# Point mutations in a minibinder against a LysR substrate-binding domain

The target was a LysR substrate binding domain-containing protein from Myxococcota, and the sequence used may represent just one of its domains. The site was a largely nonpolar surface made up of an exposed strand edge, a neighbouring helix and nearby loops. Every structure and outcome described here was predicted by computation, and none was measured.

Target sequence: MVSVRLTDSFRFIVVGAPGYLDKHGTPEHPEDLLHHECLTFRSDTTGSLYAWELERGRRTWRVPVRGSLVVNDGLFCTAWAEQGLGLAYVMEPLVKEQLRTGSLRRVLEPYAADVPGFFLYSPSRAQSSAPLRLFVATIRELTAKPGAAKMKT

Starting design: QISFFLKFPLNSDDDDDDDDDKLKKLVKAINKDLKKKFGARVTIDAERKGNGIFVKVTFYDNGDLSDSLFKRMTAFVLYALYSLAFFFRFQ

Predicted complex (target, then binder):
Amino acid sequence: MVSVRLTDSFRFIVVGAPGYLDKHGTPEHPEDLLHHECLTFRSDTTGSLYAWELERGRRTWRVPVRGSLVVNDGLFCTAWAEQGLGLAYVMEPLVKEQLRTGSLRRVLEPYAADVPGFFLYSPSRAQSSAPLRLFVATIRELTAKPGAAKMKT
Amino acid sequence: QISFFLKFPLNSDDDDDDDDDKLKKLVKAINKDLKKKFGARVTIDAERKGNGIFVKVTFYDNGDLSDSLFKRMTAFVLYALYSLAFFFRFQ
Repeated sequence: MVSVRLTDSFRFIVVGAPGYLDKHGTPEHPEDLLHHECLTFRSDTTGSLYAWELERGRRTWRVPVRGSLVVNDGLFCTAWAEQGLGLAYVMEPLVKEQLRTGSLRRVLEPYAADVPGFFLYSPSRAQSSAPLRLFVATIRELTAKPGAAKMKT
Repeated sequence: QISFFLKFPLNSDDDDDDDDDKLKKLVKAINKDLKKKFGARVTIDAERKGNGIFVKVTFYDNGDLSDSLFKRMTAFVLYALYSLAFFFRFQ
């Protein structure tokens, strides 16, 4: 059985719009999130609010964040954060454009949580098939770090 | 049909039975969205085992699966994979 990296590692980060941060200050420590409007996620499958996990070195923080606004889809908190309604906890690859334009700014970056990404595992013969190669190439194009040929629209 | 097998590593020592039920509900929701978008051309299954989330992606080709359609389906699979990673970040 062979295991091959499919995506790069990526980070969960905290972001906020410049206008929000100008009015409410920039958090400098994970516990500062308790004094901010946090766009909290409530899962349709669980109904629970969630803690935001941050880490630095071997230390972790699970902050039971609060906010007056609860969103139903954690992947769409980005739009609400861009409007200055609060801070959001997001996967960094999904906000590359907003970070590039500055509509969102990273905060607490030394505490961003790294995750390993996804790995493909299969017999090596399956890894050589044309559909598998196209699948892998497509994923790698979609998850490539900025600075490559990302602007080929 | 062809299946691809993926793993998302976790550093968890705990295995919660409620997490397995919540994962099954999330997978069902993902497959409902995939069926709405692409019909029965792609499905996902996922389970938590030991130190990871194991994902099986199955593509069904009846002879008319163009490269362009396959790439679009793959993009949605990527969003589904991110949804699974997001789910386990908050457990």

The 91-residue binder paired its first strand with target F119 and Y121 through backbone hydrogen bonds. Its second helix ran from the target helix bearing L134 and F135 toward target F12 and Y89. Each mutant was made from, and compared with, the best design up to that point, called the working design.

## 1. L to F at position 6

Binder L6, in the first strand, lay against target L6, L120 and F135. With phenylalanine there, the mutant was less likely to bind, by the model, and was not kept.

The ring reached the same target residues, but binder F8 lost contact with target G117, and binder F86 with target M91, while binder Y82 gained target F118. A rigid aromatic group may have been too bulky here to leave the surrounding fit undisturbed.

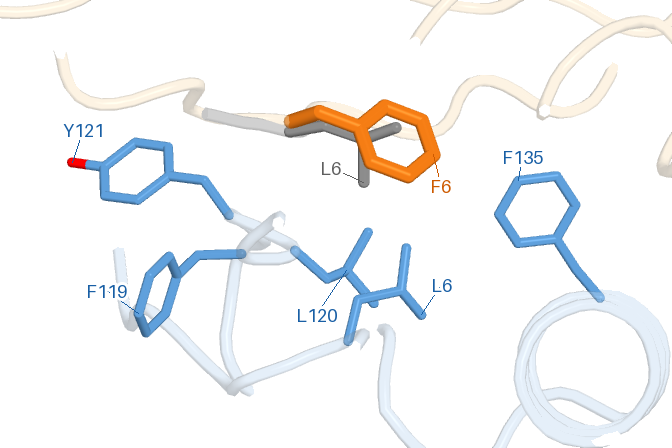
L to F at binder position 6 near target L6, L120 and F135, with the old side chain in gray, the new one in orange and target residues in blue. Throughout, dashed lines are the polar contacts of just the one model drawn; the text goes by what most predictions agree on, which may be fewer bonds.

## 2. F to M at position 90

At the end of the second helix, binder F90 rested on target Y50 and Y89. Methionine was predicted to be advantageous, and this mutant became the working design.

M90 touched the same tyrosines, so the contacts alone did not explain the gain. A slim, flexible side chain may have settled against their rings more easily than phenylalanine.

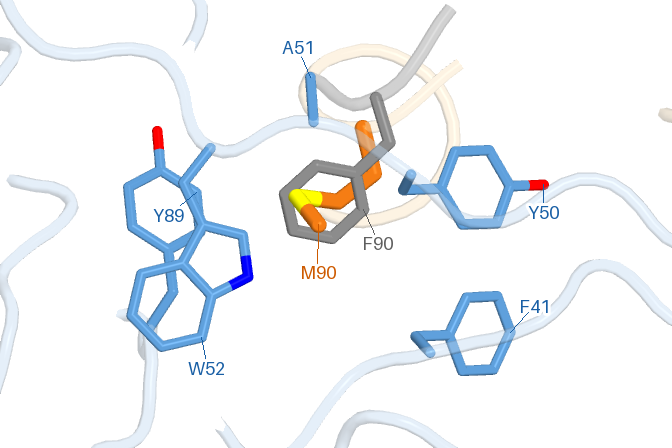
F to M at binder position 90, with target F41, Y50, W52 and Y89.

## 3. F to Y at position 70

Binder F70, in the second helix, covered target P131, L134 and F135. The tyrosine mutant scored about level with the working design, which was retained.

Y70 kept these partners and hydrogen-bonded to the backbone of target P131, while binder Y79 lost target L75. The new bond may only have repaid the cost of taking a hydroxyl group out of water.

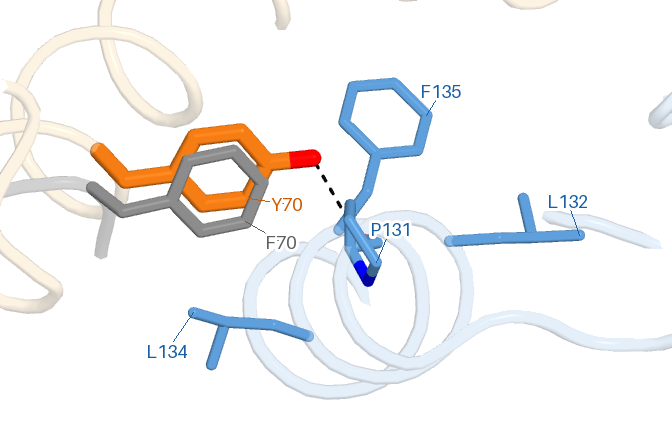
F to Y at binder position 70, with target P131, L134 and F135.

## 4. M to W at position 90

Binder M90 lay against target Y50 and Y89. Tryptophan was predicted to be severely damaging, and methionine stayed.

The indole additionally reached target W52, but binder R89 lost both its hydrogen bond and its packing with target Y89, and binder L78 lost target I139. The large ring probably crowded its neighbours, consistent with slender methionine faring better than either aromatic residue.

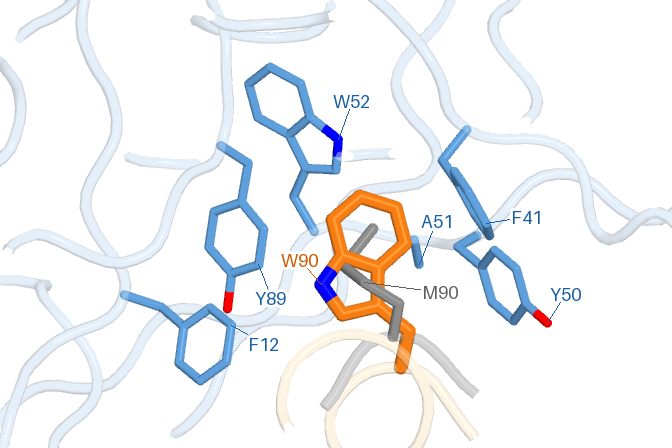
M to W at binder position 90, with target Y50, W52 and Y89.

## 5. L to K at position 6

The leucine at binder position 6 sat among target L6, L120 and F135. Lysine left the design far less likely to bind, by the model, and was rejected.

K6 abandoned those residues and touched only target F118, which binder L78 and Y82 also now reached. Binder K7 lost its backbone hydrogen bond to target F119, binder F4 lost target P131, and binder F8 lost target F10. A charge was probably too costly to bury in this nonpolar patch, and avoiding burial seemed to loosen the strand pairing.

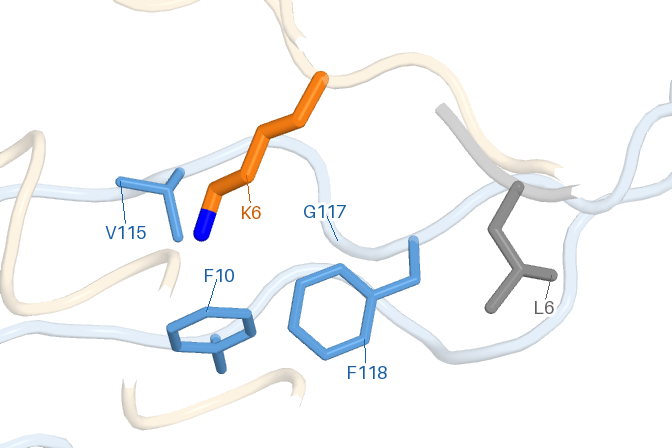
L to K at binder position 6, with the old binder overlaid on the new pose and target F10, V115, G117 and F118 drawn.

## 6. R to L at position 89

Binder R89, late in the second helix, touched target F12, E53 and Y89, forming a salt bridge with E53 and a hydrogen bond with Y89. The leucine mutant scored below the working design and was set aside.

L89 met target F12 and V115 but made neither polar interaction. Binder F86 gained target F12, and binder Y79 lost target L75. Nonpolar contact alone apparently did not suit this partly polar spot.

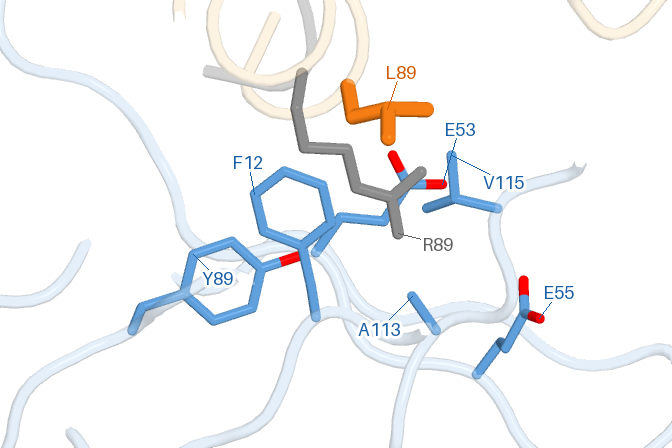
R to L at binder position 89, with target F12, E53, Y89 and V115.

## 7. R to N at position 89

Asparagine replaced the same arginine, the partner of target F12, E53 and Y89. This mutation was predicted to be damaging, so R89 remained.

N89 touched target F12 and still hydrogen-bonded to target Y89, but no longer lay against that tyrosine or E53. The hydrogen bond seemed insufficient when a small side chain covered so little surface.

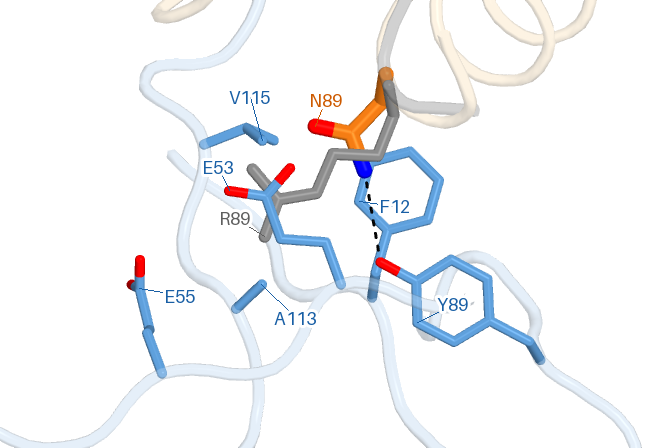
R to N at binder position 89, with target F12, E53 and Y89.

## 8. R to E at position 89

Glutamate reversed the charge of binder R89, which had paired with target E53 and contacted target F12 and Y89. By the model, the mutant was less likely to bind, and the working design was unchanged.

E89 still rested on both aromatic residues, and binder F86 gained target F12. However, the hydrogen bond to target Y89 was gone, and the carboxylate sat close to target E53, where like charges probably repelled.

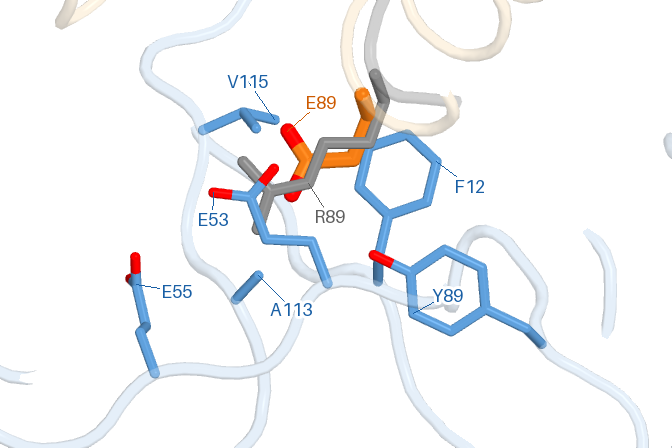
R to E at binder position 89, with target F12, E53 and Y89.

## 9. L to I at position 6

Binder L6, in contact with target L6, L120 and F135, was exchanged for its isomer. The isoleucine mutant scored above the working design and replaced it, carrying M90 along.

I6 kept target L6 and F135 and traded L120 for F118. Binder F86 lost target G74, and binder Y82 gained target F118, although that contact had also appeared with phenylalanine and lysine. Isoleucine's branched β-carbon favors strands, and its shape may have fitted this patch without adding bulk or charge.

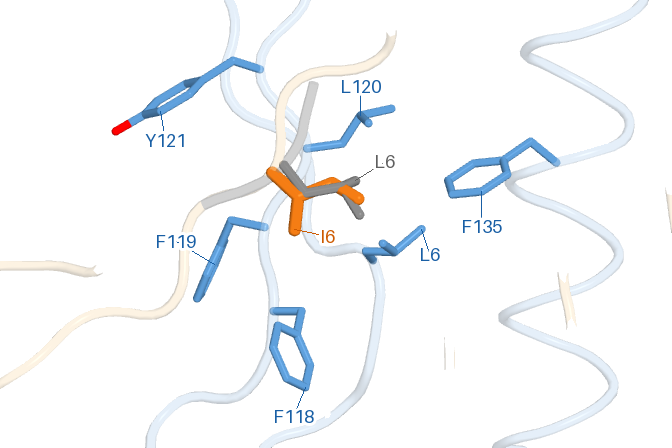
L to I at binder position 6, with target L6, F118, L120 and F135.

## 10. F to W at position 70

The ring of binder F70 lay over target P131, L134 and F135. Tryptophan was predicted to be tolerated but offered no gain, and it was not adopted.

W70 held the same partners, while binder D67 and K71 both lost target L134. There appeared to be room for a larger ring, though perhaps at the expense of neighbouring contacts.

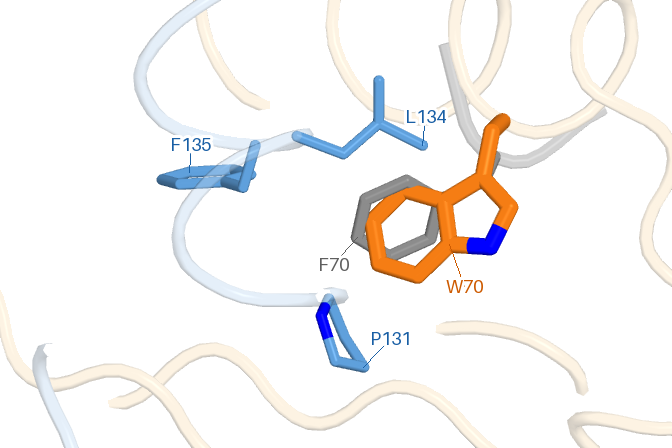
F to W at binder position 70, with target P131, L134 and F135.

## 11. L to W at position 78

Midway along the second helix, binder L78 met target I139, L142 and T143. The tryptophan mutant scored far below the working design and was discarded.

W78 kept these contacts and extended to target T7, M91 and F118. Meanwhile, binder F8, K71 and Y82 lost target G117, T138 and F10, respectively. The indole probably overfilled the space, enlarging its own footprint while disturbing the fit around it.

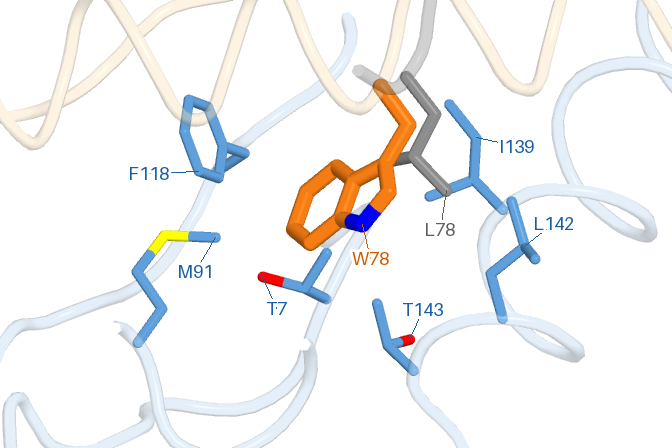
L to W at binder position 78, with target T7, M91, F118, I139, L142 and T143.

## 12. D to S at position 67

Binder D67, early in the second helix, touched only target L134. With serine, the design was about as likely to bind, by the model, and aspartate was left in place.

S67 only grazed target L134, and binder F86 regained target G74. This peripheral position probably contributed little with either residue.

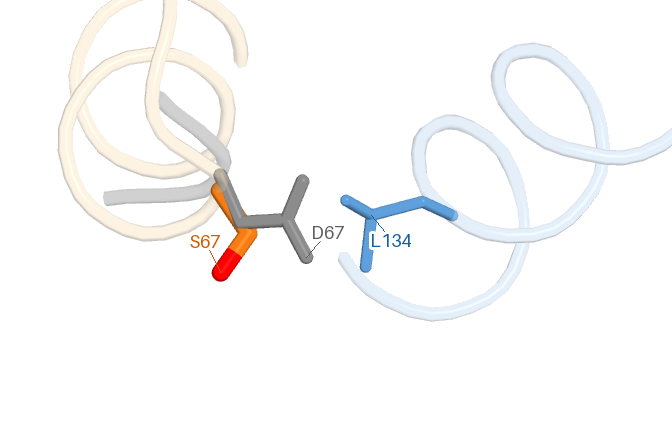
D to S at binder position 67, with target L134.

## 13. K to Q at position 71

Binder K71 lay along target L134 and T138. Glutamine made no appreciable difference to the prediction and was not carried forward.

Q71 preserved both contacts and added a hydrogen bond to target T138. Binder K22 gained target T45, while binder L78 lost target I139. As at position 70, the extra bond brought no evident benefit, perhaps because water could satisfy the same groups.

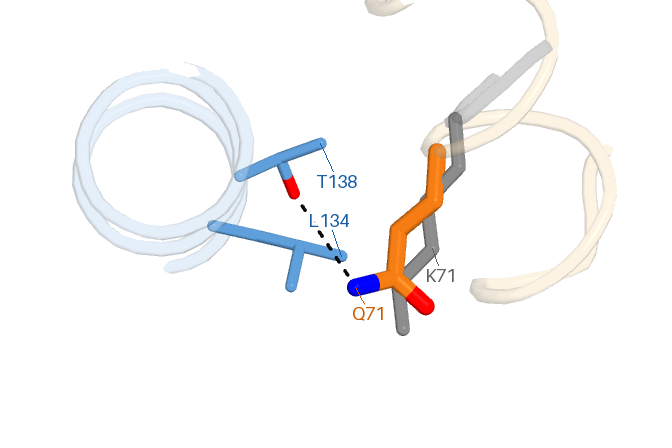
K to Q at binder position 71, with target L134 and T138.

## 14. L to Y at position 81

Binder L81, in the second helix, leaned on target F118. Tyrosine was predicted to be highly damaging, and leucine was retained.

Y81 still touched target F118, but the binder shifted on the target. Binder I6 lost target L6 and F135, and binder F8 lost target F10. New contacts, from binder F4 to target L120 and from binder L26 and I30 to target L49, did not compensate. The larger, more polar side chain probably could not fit the original arrangement.

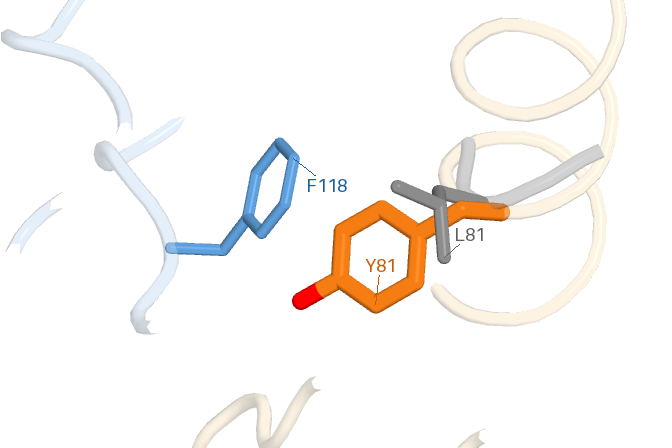
L to Y at binder position 81, with the old binder overlaid on the new pose and target F118 drawn.

## 15. F to L at position 5

In the first strand, binder F5 lay against target Y121 and shared backbone hydrogen bonding with it. The leucine mutant scored much the same as the working design, so F5 stayed.

L5 preserved both interactions. The backbone pairing did not need an aromatic side chain, and leucine apparently covered the tyrosine adequately.

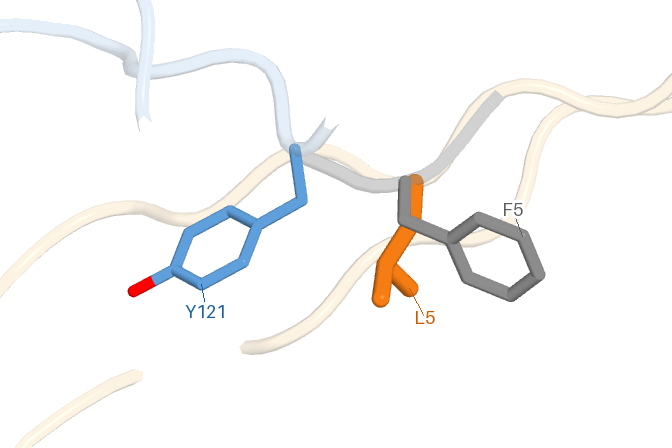
F to L at binder position 5, with target Y121.

## 16. R to H at position 89

In the working design, binder R89 touched target F12, E53 and Y89 and hydrogen-bonded to Y89, with its salt bridge now going to target E55. Histidine made the design more likely to bind, by the model, and was adopted.

H89 kept the packing and the hydrogen bond without any salt bridge, and binder F86 gained target F12 and G74. Leucine, asparagine and glutamate, tried before I6 was introduced, had each lost part of that combination. The imidazole may have supplied it with less flexibility to give up than arginine.

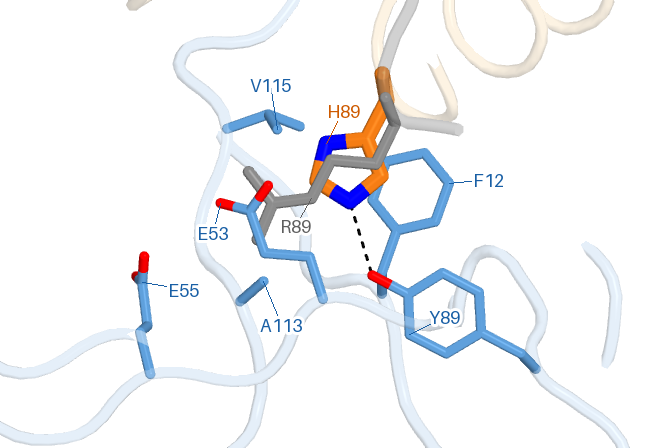
R to H at binder position 89, with target F12, E53, E55 and Y89.

## The final design

The best design overall combined L to I at position 6, R to H at position 89 and F to M at position 90. It scored far above the starting design, and its interface was predicted with confidence.

Final design: QISFFIKFPLNSDDDDDDDDDKLKKLVKAINKDLKKKFGARVTIDAERKGNGIFVKVTFYDNGDLSDSLFKRMTAFVLYALYSLAFFFHMQ

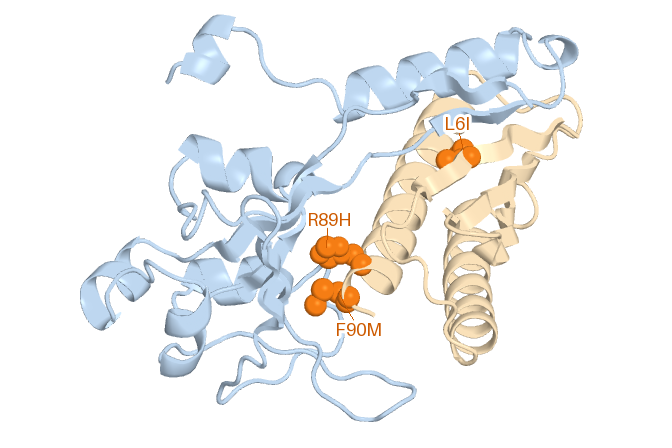
The whole final complex, with the target in pale blue, the binder in pale orange and the side chains that differ from the start as orange spheres.

## What the predictions favored

The modelled interface rested on backbone pairing of binder positions 5 and 7 with target Y121 and F119, alongside a nonpolar core around target F118 and F135. Binder F4, F8, T74, Y82 and F86 also made broad contacts, but were never mutated.

In the core, the predictions favored moderately sized aliphatic side chains: isoleucine at binder position 6 and leucine at 78 and 81. Near target Y50 and Y89, they preferred flexible methionine at binder position 90. Binder position 89 did best with histidine, which could both lie against target F12, E53 and Y89 and hydrogen-bond to Y89, with no salt bridge required. Binder position 70 accepted each aromatic residue tried, and positions 5, 67 and 71 tolerated their substitutions without gain.

The predictions argued against bulky rings at binder positions 6, 78, 81 and 90, a charge at 6, and purely nonpolar, small polar or acidic residues at 89. They favored a fit that preserved neighbouring interactions over one that simply added contacts or hydrogen bonds.